Interviewer: Let's start with the two sequences. The target is the DUF306 domain-containing protein from Treponema pedis.
Target: MKRYYVLFFAGLSFFLFSSCKSLPEAASYKPVKSKADNGIKPLPDSADKEHLTERIWILAGLKMEDNFFGLDANMRTAKINFLPNGEFEATSGISAYYGIWKKRGKTEGNKYNFTIEINSVKTIDTLNTIGKPFDEAFRKNLKDIVLMEIDEASIKLYSKEGSLLLHFVKI
Starting binder, a 64-residue minibinder: MTIKEKVLKELKEQYKEFKKHKDDYGISDDEFLFLASMYILAKLGYNEDSQEVLEEFLEYVKSQ

Predicted complex (target, then binder):
Amino acid sequence: MKRYYVLFFAGLSFFLFSSCKSLPEAASYKPVKSKADNGIKPLPDSADKEHLTERIWILAGLKMEDNFFGLDANMRTAKINFLPNGEFEATSGISAYYGIWKKRGKTEGNKYNFTIEINSVKTIDTLNTIGKPFDEAFRKNLKDIVLMEIDEASIKLYSKEGSLLLHFVKI
Amino acid sequence: MTIKEKVLKELKEQYKEFKKHKDDYGISDDEFLFLASMYILAKLGYNEDSQEVLEEFLEYVKSQ
């Protein structure tokens, strides 16, 4: 008996990284500025810490040099987990990162002051040549975080200049 | 050898290793191609050269 539900999943189209030999065109190269999801209600401030820390967040976009690139969160390439005790764990798929996070009061524009300090890094020796630029961009972006915007579906992390560095989503 | 030729050669070598040991890596073909795109961008920037290398690499992948 064939498993027809497996065939059902096969109808999920990737954006630019479709599963066929029709390979991604330049979308990985295009600047992708984040856009707000206007259908998602902001959480109350009092619930934001619980929302932040109760789940693993999956990377859906990152800055690399002067551009912002989206990636398919269903691939689960990179992720971050903010622990209630103020520690975090993250992976780019190439390296594992450990350290602390701090969330403070909001700034003008309804974003939290938010910082990460990386205390240790463990490199996973897979795809090290091809994956190194992505890993380096992920690591640099983590270090540069100054502001966090969080809502029901996503976390957006910004530099002090206001550039979007990382976009994480819940699955 | 030009920088474009070096980048393309490295991509082909890494793709061969990926295909040969795919079970060991635990990633999809699409994930590999995403990482390859980021590699091209890092080495060549976002320009006509990087687009040409990507297109040539994709043709190589199709031929495998």
Where on the target does the binder sit?

Designer: Mostly against a short target helix, Thr129 to Phe134, and the surfaces beside it: Leu127 in the loop just before, Met64 and Phe69 on neighbouring strands, and Leu71 and Thr77 in loops. The binder's second helix does most of the work. Its Phe34 and Met38 reach target Phe134, Tyr39 lies along Ile130 and Pro133, and Ala42 sits on Pro133. Glu10 and Gln14 on helix 1 and Tyr25 and Ile27 in the following loop cover the edge near Leu127 and Thr129. Everything here, structures and outcomes alike, is computed; no assay has tested any of it.

Interviewer: The first design is E10K+F34A. Categorise it: affinity-enhancing, affinity-reducing, or affinity-neutral.

Designer: Glu10 rests on target Thr129 from helix 1, while Phe34, on helix 2, fills the space between target Leu71 and Phe134. Affinity-reducing, by a large predicted margin, so the starting binder remains the baseline. The model no longer settles on a trustworthy placement for either new residue. Alanine offers far less greasy surface than phenylalanine, which probably hurts, but the charge reversal at 10 came along with it, so the blame can't be divided.

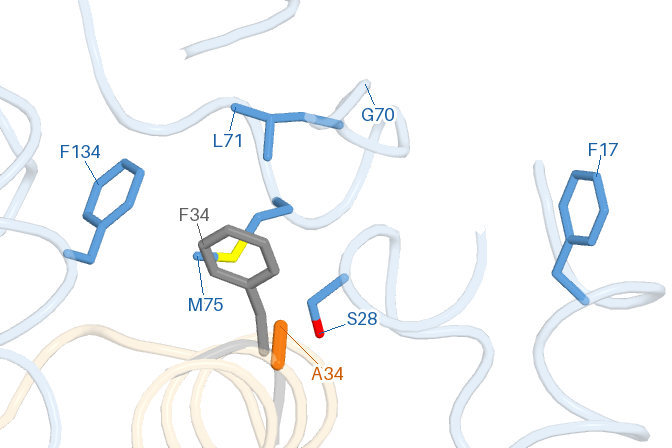
F34A in close-up, with the old side chain gray, the new one orange, and target residues including Leu71 and Phe134 blue. Each close-up shows one of several predicted models, with close polar atoms joined by dashes; only those that persist from model to model count as bonds in the text.

Interviewer: Next, A36G on helix 2. Tighter, looser, or same binding?

Designer: Ala36 is at the margin of the interface, only grazing target Ile130. Same, by prediction, and the baseline doesn't change. Gly36 grazes Ile130 just as lightly, although the pose moves a little. The likely reason is that a methyl group with so little contact has little to lose.

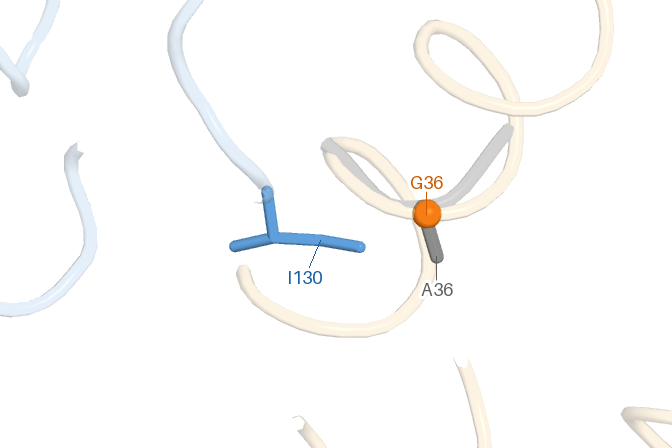
A36G near target Ile130, with the old binder laid onto the new pose.

Interviewer: I only have budget for variants that improve binding. Does D24A+L54F qualify?

Designer: Neither old residue has a steady contact with the target. Asp24 is in the loop after helix 1 and Leu54 is on helix 3. It qualifies; predicted binding goes up, and both substitutions enter the baseline. Ala24 and Phe54 don't make steady target contacts either. What changes is elsewhere: the pose shifts, Glu31 now reaches target Met75, Tyr46 reaches Asn67, and Glu10 lets go of Thr129. The contacts don't say how the two substitutions bring this about, or which one matters.

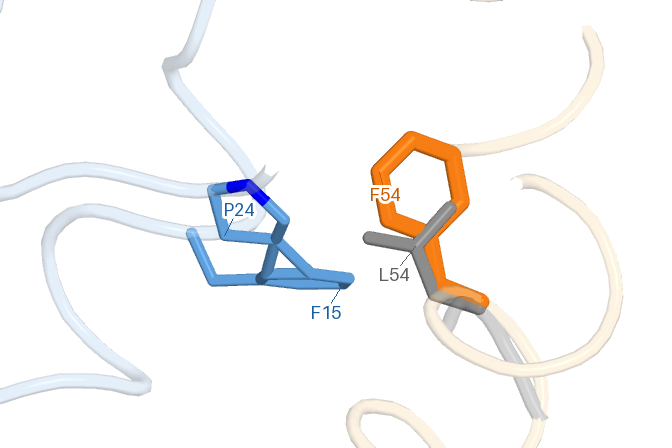
L54F with target Phe15 and Pro24, the old binder laid onto the new pose.

Interviewer: Hypothetically, would F32L+L35Y+L41I make this binder worse at binding the target or better?

Designer: All three are on helix 2. Phe32 lies on target Ile130, Leu35 touches Ile130, Gly131 and Phe134, and Leu41 covers Phe69. Better, the model predicts, and all three join the baseline. Leu32 and Ile41 keep their predecessors' contacts. Tyr35 keeps its own and adds Thr77, Ile94 and Asn128, plus a hydrogen bond to the backbone of Ser92. Helix 1 also resettles, with Leu11 meeting Ile130 and Gln14 bonding to the backbone of Leu127 and Thr129. Tyrosine's larger, partly polar side chain is the obvious candidate, but three changes made together can't be ranked.

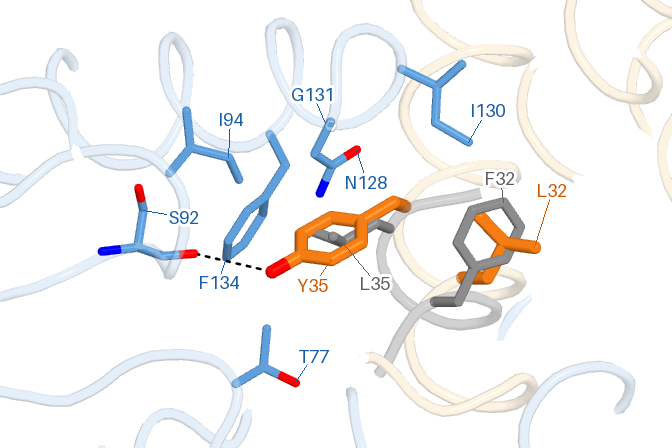
L35Y and F32L beside target residues including Ser92, Ile130 and Phe134.

Interviewer: Should E31Q be considered a gain-of-binding variant?

Designer: Glu31, near the start of helix 2, lies on target Met75 and hydrogen-bonds to Thr77. No, binding is predicted to be neutral, and Glu31 stays in the baseline. Gln31 trades those contacts for a hydrogen bond to the backbone of Met75. Further off, Gln14 loses its two backbone bonds and Phe18 leaves Asn128. Glutamine is about the same size and still polar, so the negative charge itself seems to count for little here.

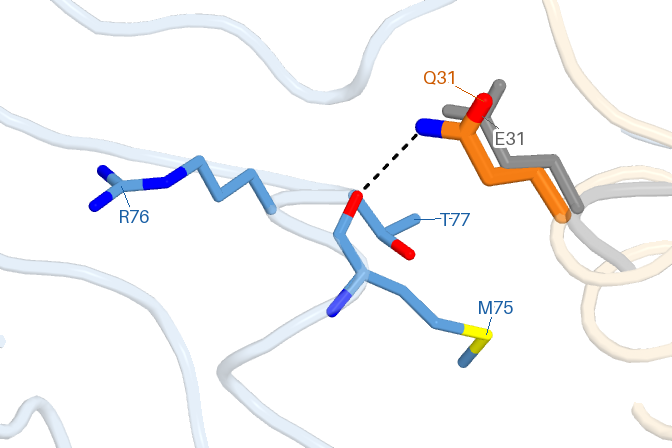
E31Q with target Met75, Arg76 and Thr77, the old binder laid onto the new pose.

Interviewer: What happens to affinity for the target when Q14E is introduced into the binder?

Designer: Gln14 faces the target from helix 1. It hydrogen-bonds to the backbone of Leu127 and Thr129 and to Thr129's side chain, and it rests on Ile130. Predicted affinity falls, so glutamine is kept. Glu14 holds on to Thr129's side chain and Ile130 but gives up both backbone bonds. E31Q loses those same bonds at no predicted cost, so their absence can't be the whole story. The negative charge brought in at this spot is the likelier problem.

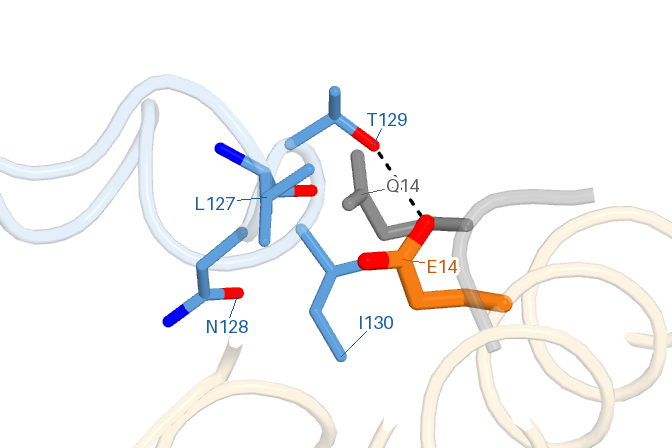
Q14E against target Leu127, Thr129 and Ile130.

Interviewer: Categorise E17R+Y46W: affinity-enhancing, affinity-reducing, or affinity-neutral.

Designer: Glu17, on helix 1, just grazes target Leu127. Tyr46, in the loop after helix 2, lies on Phe69 and hydrogen-bonds to the backbone of Phe8 and Phe9. Affinity-reducing, according to the model, and neither substitution is kept. Arg17 picks up a hydrogen bond to Thr129, but Trp46 abandons Phe69 for Tyr5. Tryptophan may be too bulky to sit where tyrosine does, though the pair doesn't show which change is responsible.

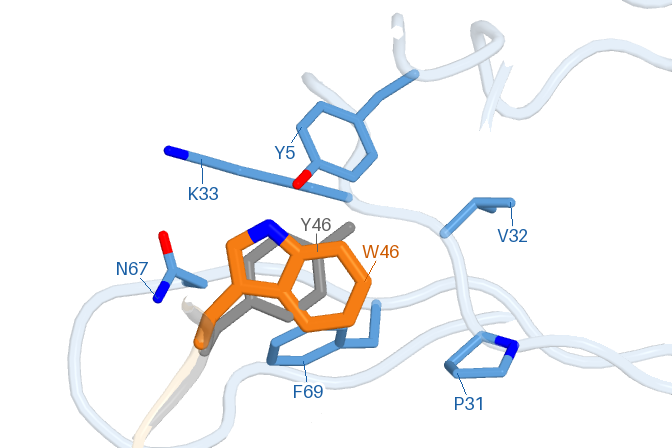
Y46W with target Tyr5 and Phe69, the old binder laid onto the new pose.

Interviewer: Give a verdict on Y25L+D30N+Y46F: tighter, looser, or same binding?

Designer: Tyr25, in the loop before helix 2, rests on target Asp125 and Leu127 and hydrogen-bonds to Asp125 and to the backbone of Asn128. Asp30 has only glancing contacts, and Tyr46 is as before. Same, in the model's estimate, so the baseline stands. Leu25 keeps only Asp125, Asn30 still does little, and Phe46 stays on Phe69 while adding Phe17. Keeping an aromatic ring at 46 may help offset what is lost at 25, but the trio can't prove it.

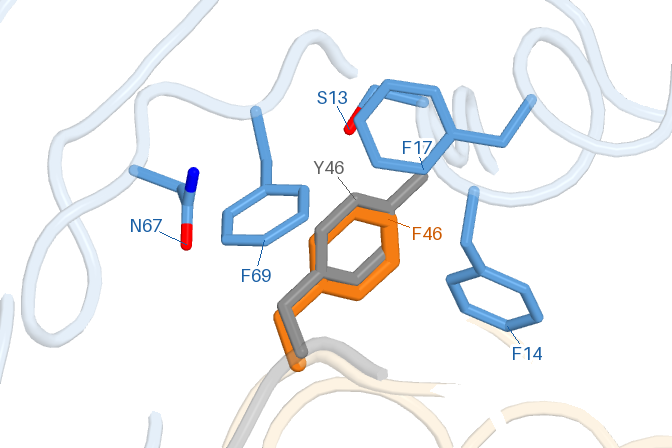
Y46F with target Phe17 and Phe69, the old binder laid onto the new pose.

Interviewer: With budget only for variants that improve binding, does Y39F qualify?

Designer: Tyr39 is mid-helix 2, lying against target Ile130 and Pro133. It doesn't; predicted binding goes down, and steeply. Tyrosine stays. Phe39 touches the same two residues, so the direct contacts don't explain the drop. The substitution removes only a hydroxyl, so that group presumably matters in a way the contacts don't reveal. Gln14's backbone bonds and Phe18's contact with Asn128 also vanish, but E31Q loses those too without penalty.

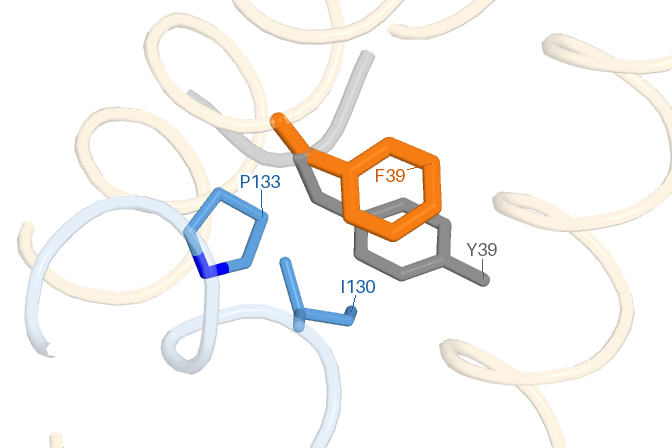
Y39F against target Ile130 and Pro133.

Interviewer: Hypothetically, would Y25T+I27L+A42V make the binder worse or better?

Designer: Tyr25 has the contacts I described, Ile27 in the same loop grazes target Asn128, and Ala42 on helix 2 sits on Pro133. Worse, by a large predicted margin, and none of the three is kept. Thr25 retains only Leu127, Leu27 gains a firmer hold on Asn128, and Val42 still meets Pro133. Valine may be too large for a place that holds alanine, but with three changes at once that is only a suspicion.

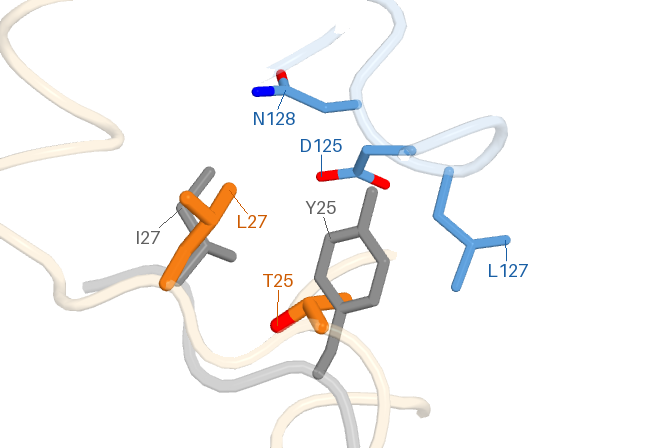
Y25T and I27L around target Asp125, Leu127 and Asn128.

Interviewer: Should Y35L, which puts back the starting residue, be considered a gain-of-binding variant?

Designer: In the baseline, Tyr35 spans Thr77, Ile94, Asn128, Ile130, Gly131 and Phe134 on the target and hydrogen-bonds to the backbone of Ser92. No, it is predicted to lose binding, and the baseline keeps tyrosine. Leu35 holds only Gly131 and Phe134. This substitution stands alone, so it isolates the position: tyrosine is favored over leucine here, probably because its larger aromatic side chain covers more of the target.

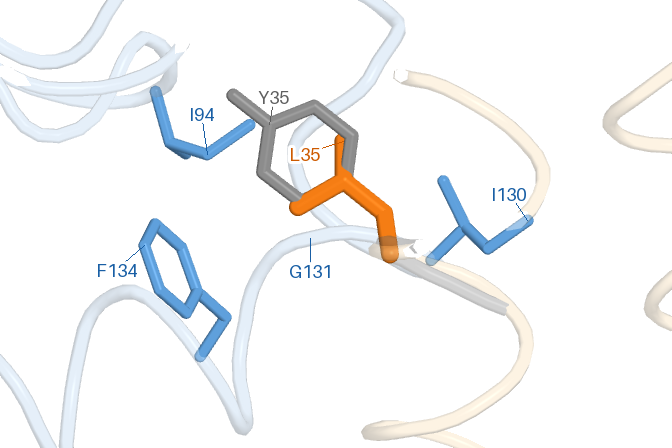
Y35L with target Ile94, Ile130, Gly131 and Phe134, the old binder laid onto the new pose.

Interviewer: What happens to affinity for the target when F34H is introduced?

Designer: Phe34 still sits between target Leu71 and Phe134. Predicted affinity falls sharply, and phenylalanine stays. His34 turns to other partners, hydrogen-bonding to Asp72 and Asn74 and touching Met75, while both greasy contacts disappear. A polar ring is probably a poor stand-in for phenylalanine on such a hydrophobic surface, and the new hydrogen bonds don't appear to make up for it.

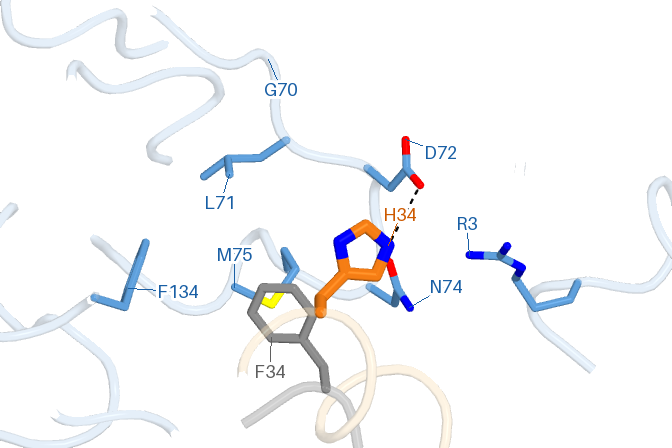
F34H among target Leu71, Asp72, Asn74 and Phe134.

Interviewer: Categorise F18D: affinity-enhancing, affinity-reducing, or affinity-neutral.

Designer: Phe18, toward the end of helix 1, covers target Leu127 and Asn128. Affinity-reducing, in prediction, so the baseline is unchanged. Asp18 has no steady contact with the target, and nearby Tyr25 lets go of Leu127 too. A small, charged side chain is an unlikely partner for leucine, which fits the loss.

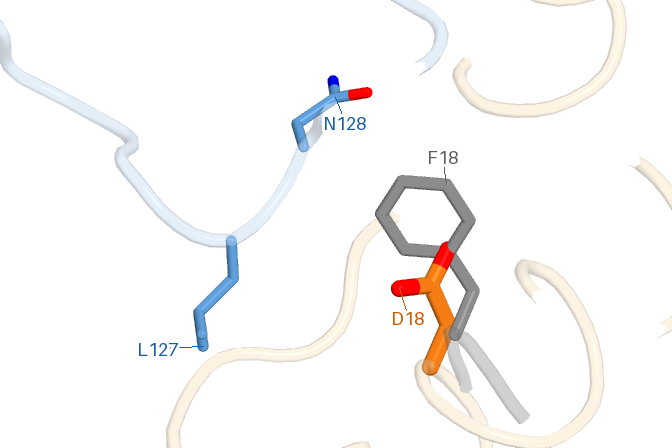
F18D against target Leu127 and Asn128.

Interviewer: A verdict on A42G, please: tighter, looser, or same binding?

Designer: Ala42 rests on target Pro133. Looser, and the predicted drop is large, so alanine remains. Gly42 loses Pro133 and only brushes Met64 and Glu65. Glycine has no side chain to offer the proline, and it also tends to make a helix more flexible; either could contribute.

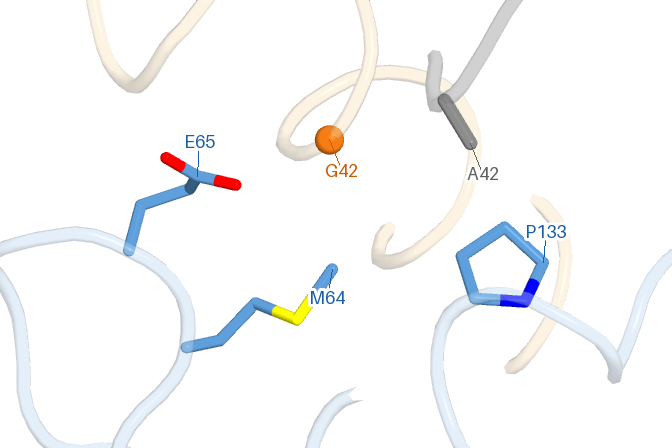
A42G with target Met64, Glu65 and Pro133.

Interviewer: Does I41V qualify for that improvers-only budget?

Designer: Ile41, on helix 2, covers target Phe69. It doesn't; binding is predicted to be flat, and isoleucine stays in the baseline. Val41 remains on Phe69 despite a slight shift in pose. The two side chains are both branched and greasy, differing by a single carbon, so near-equivalence is unsurprising.

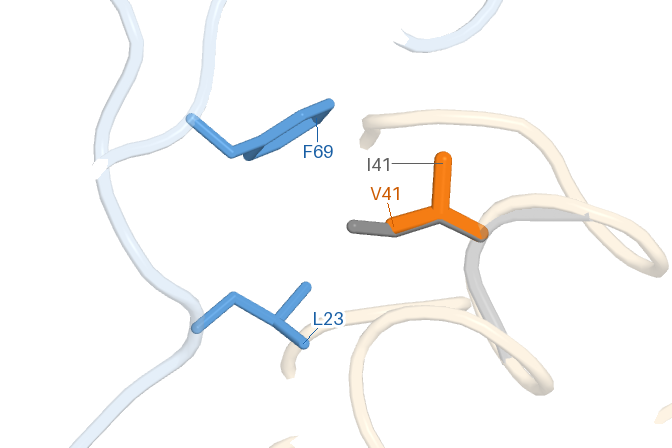
I41V with target Leu23 and Phe69, the old binder laid onto the new pose.

Interviewer: Hypothetically, would L32F, another return to the starting residue, make the binder worse or better?

Designer: Leu32 lies on target Ile130 from helix 2. Better, by prediction, and Phe32 enters the baseline. It meets the same Ile130, while Phe34 gains Met75 and Tyr25 gains Asn128. Gln14's backbone bonds and Phe18's contact with Asn128 drop out, evidently at no net cost. Phenylalanine's broader aromatic surface probably suits the isoleucine better. It also suggests that F32L was not what made the earlier triple substitution succeed.

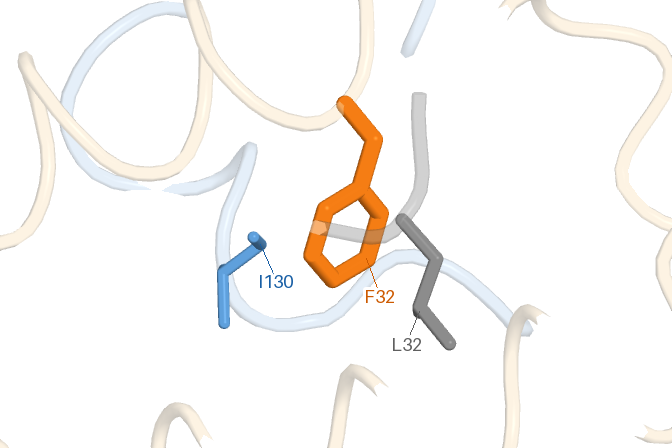
L32F against target Ile130.

Interviewer: So where does the binder end up?

Designer: That last design is the best overall, and it is predicted to bind far more strongly than the starting one. It differs from the start by D24A, L35Y, L41I and L54F, with position 32 back to phenylalanine.
Final binder: MTIKEKVLKELKEQYKEFKKHKDAYGISDDEFLFYASMYIIAKLGYNEDSQEVFEEFLEYVKSQ

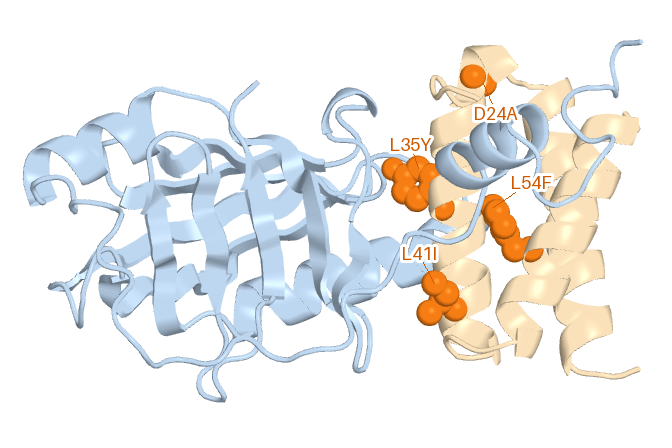
The whole final complex, target pale blue and binder pale orange, with the side chains that differ from the start as orange spheres.

Interviewer: What does this target want from a binder?

Designer: The predictions favor a greasy, largely aromatic second helix. Position 34 calls for phenylalanine against Leu71 and Phe134; histidine fails there, and alanine fails in company with E10K. Position 35 wants tyrosine rather than leucine, and 32 prefers phenylalanine to leucine on Ile130. Position 39 needs tyrosine itself, for reasons the contacts leave open. Position 42 wants alanine beside Pro133: glycine is clearly too little, and valine may be too much. At 41, isoleucine and valine serve equally well on Phe69. Met38 touches Met64, Phe69 and Phe134 but was never varied.

Around that core, keep a neutral glutamine at 14 and a large hydrophobic residue at 18, and avoid putting a negative charge at either. An aromatic residue at 46 looks sensible, with tryptophan doubtful, and the needs of position 25 remain unresolved. Positions 31 and 36 tolerate the mild changes tried. D24A and L54F help as a pair without steady contacts of their own, a reminder that the contacts don't explain every gain.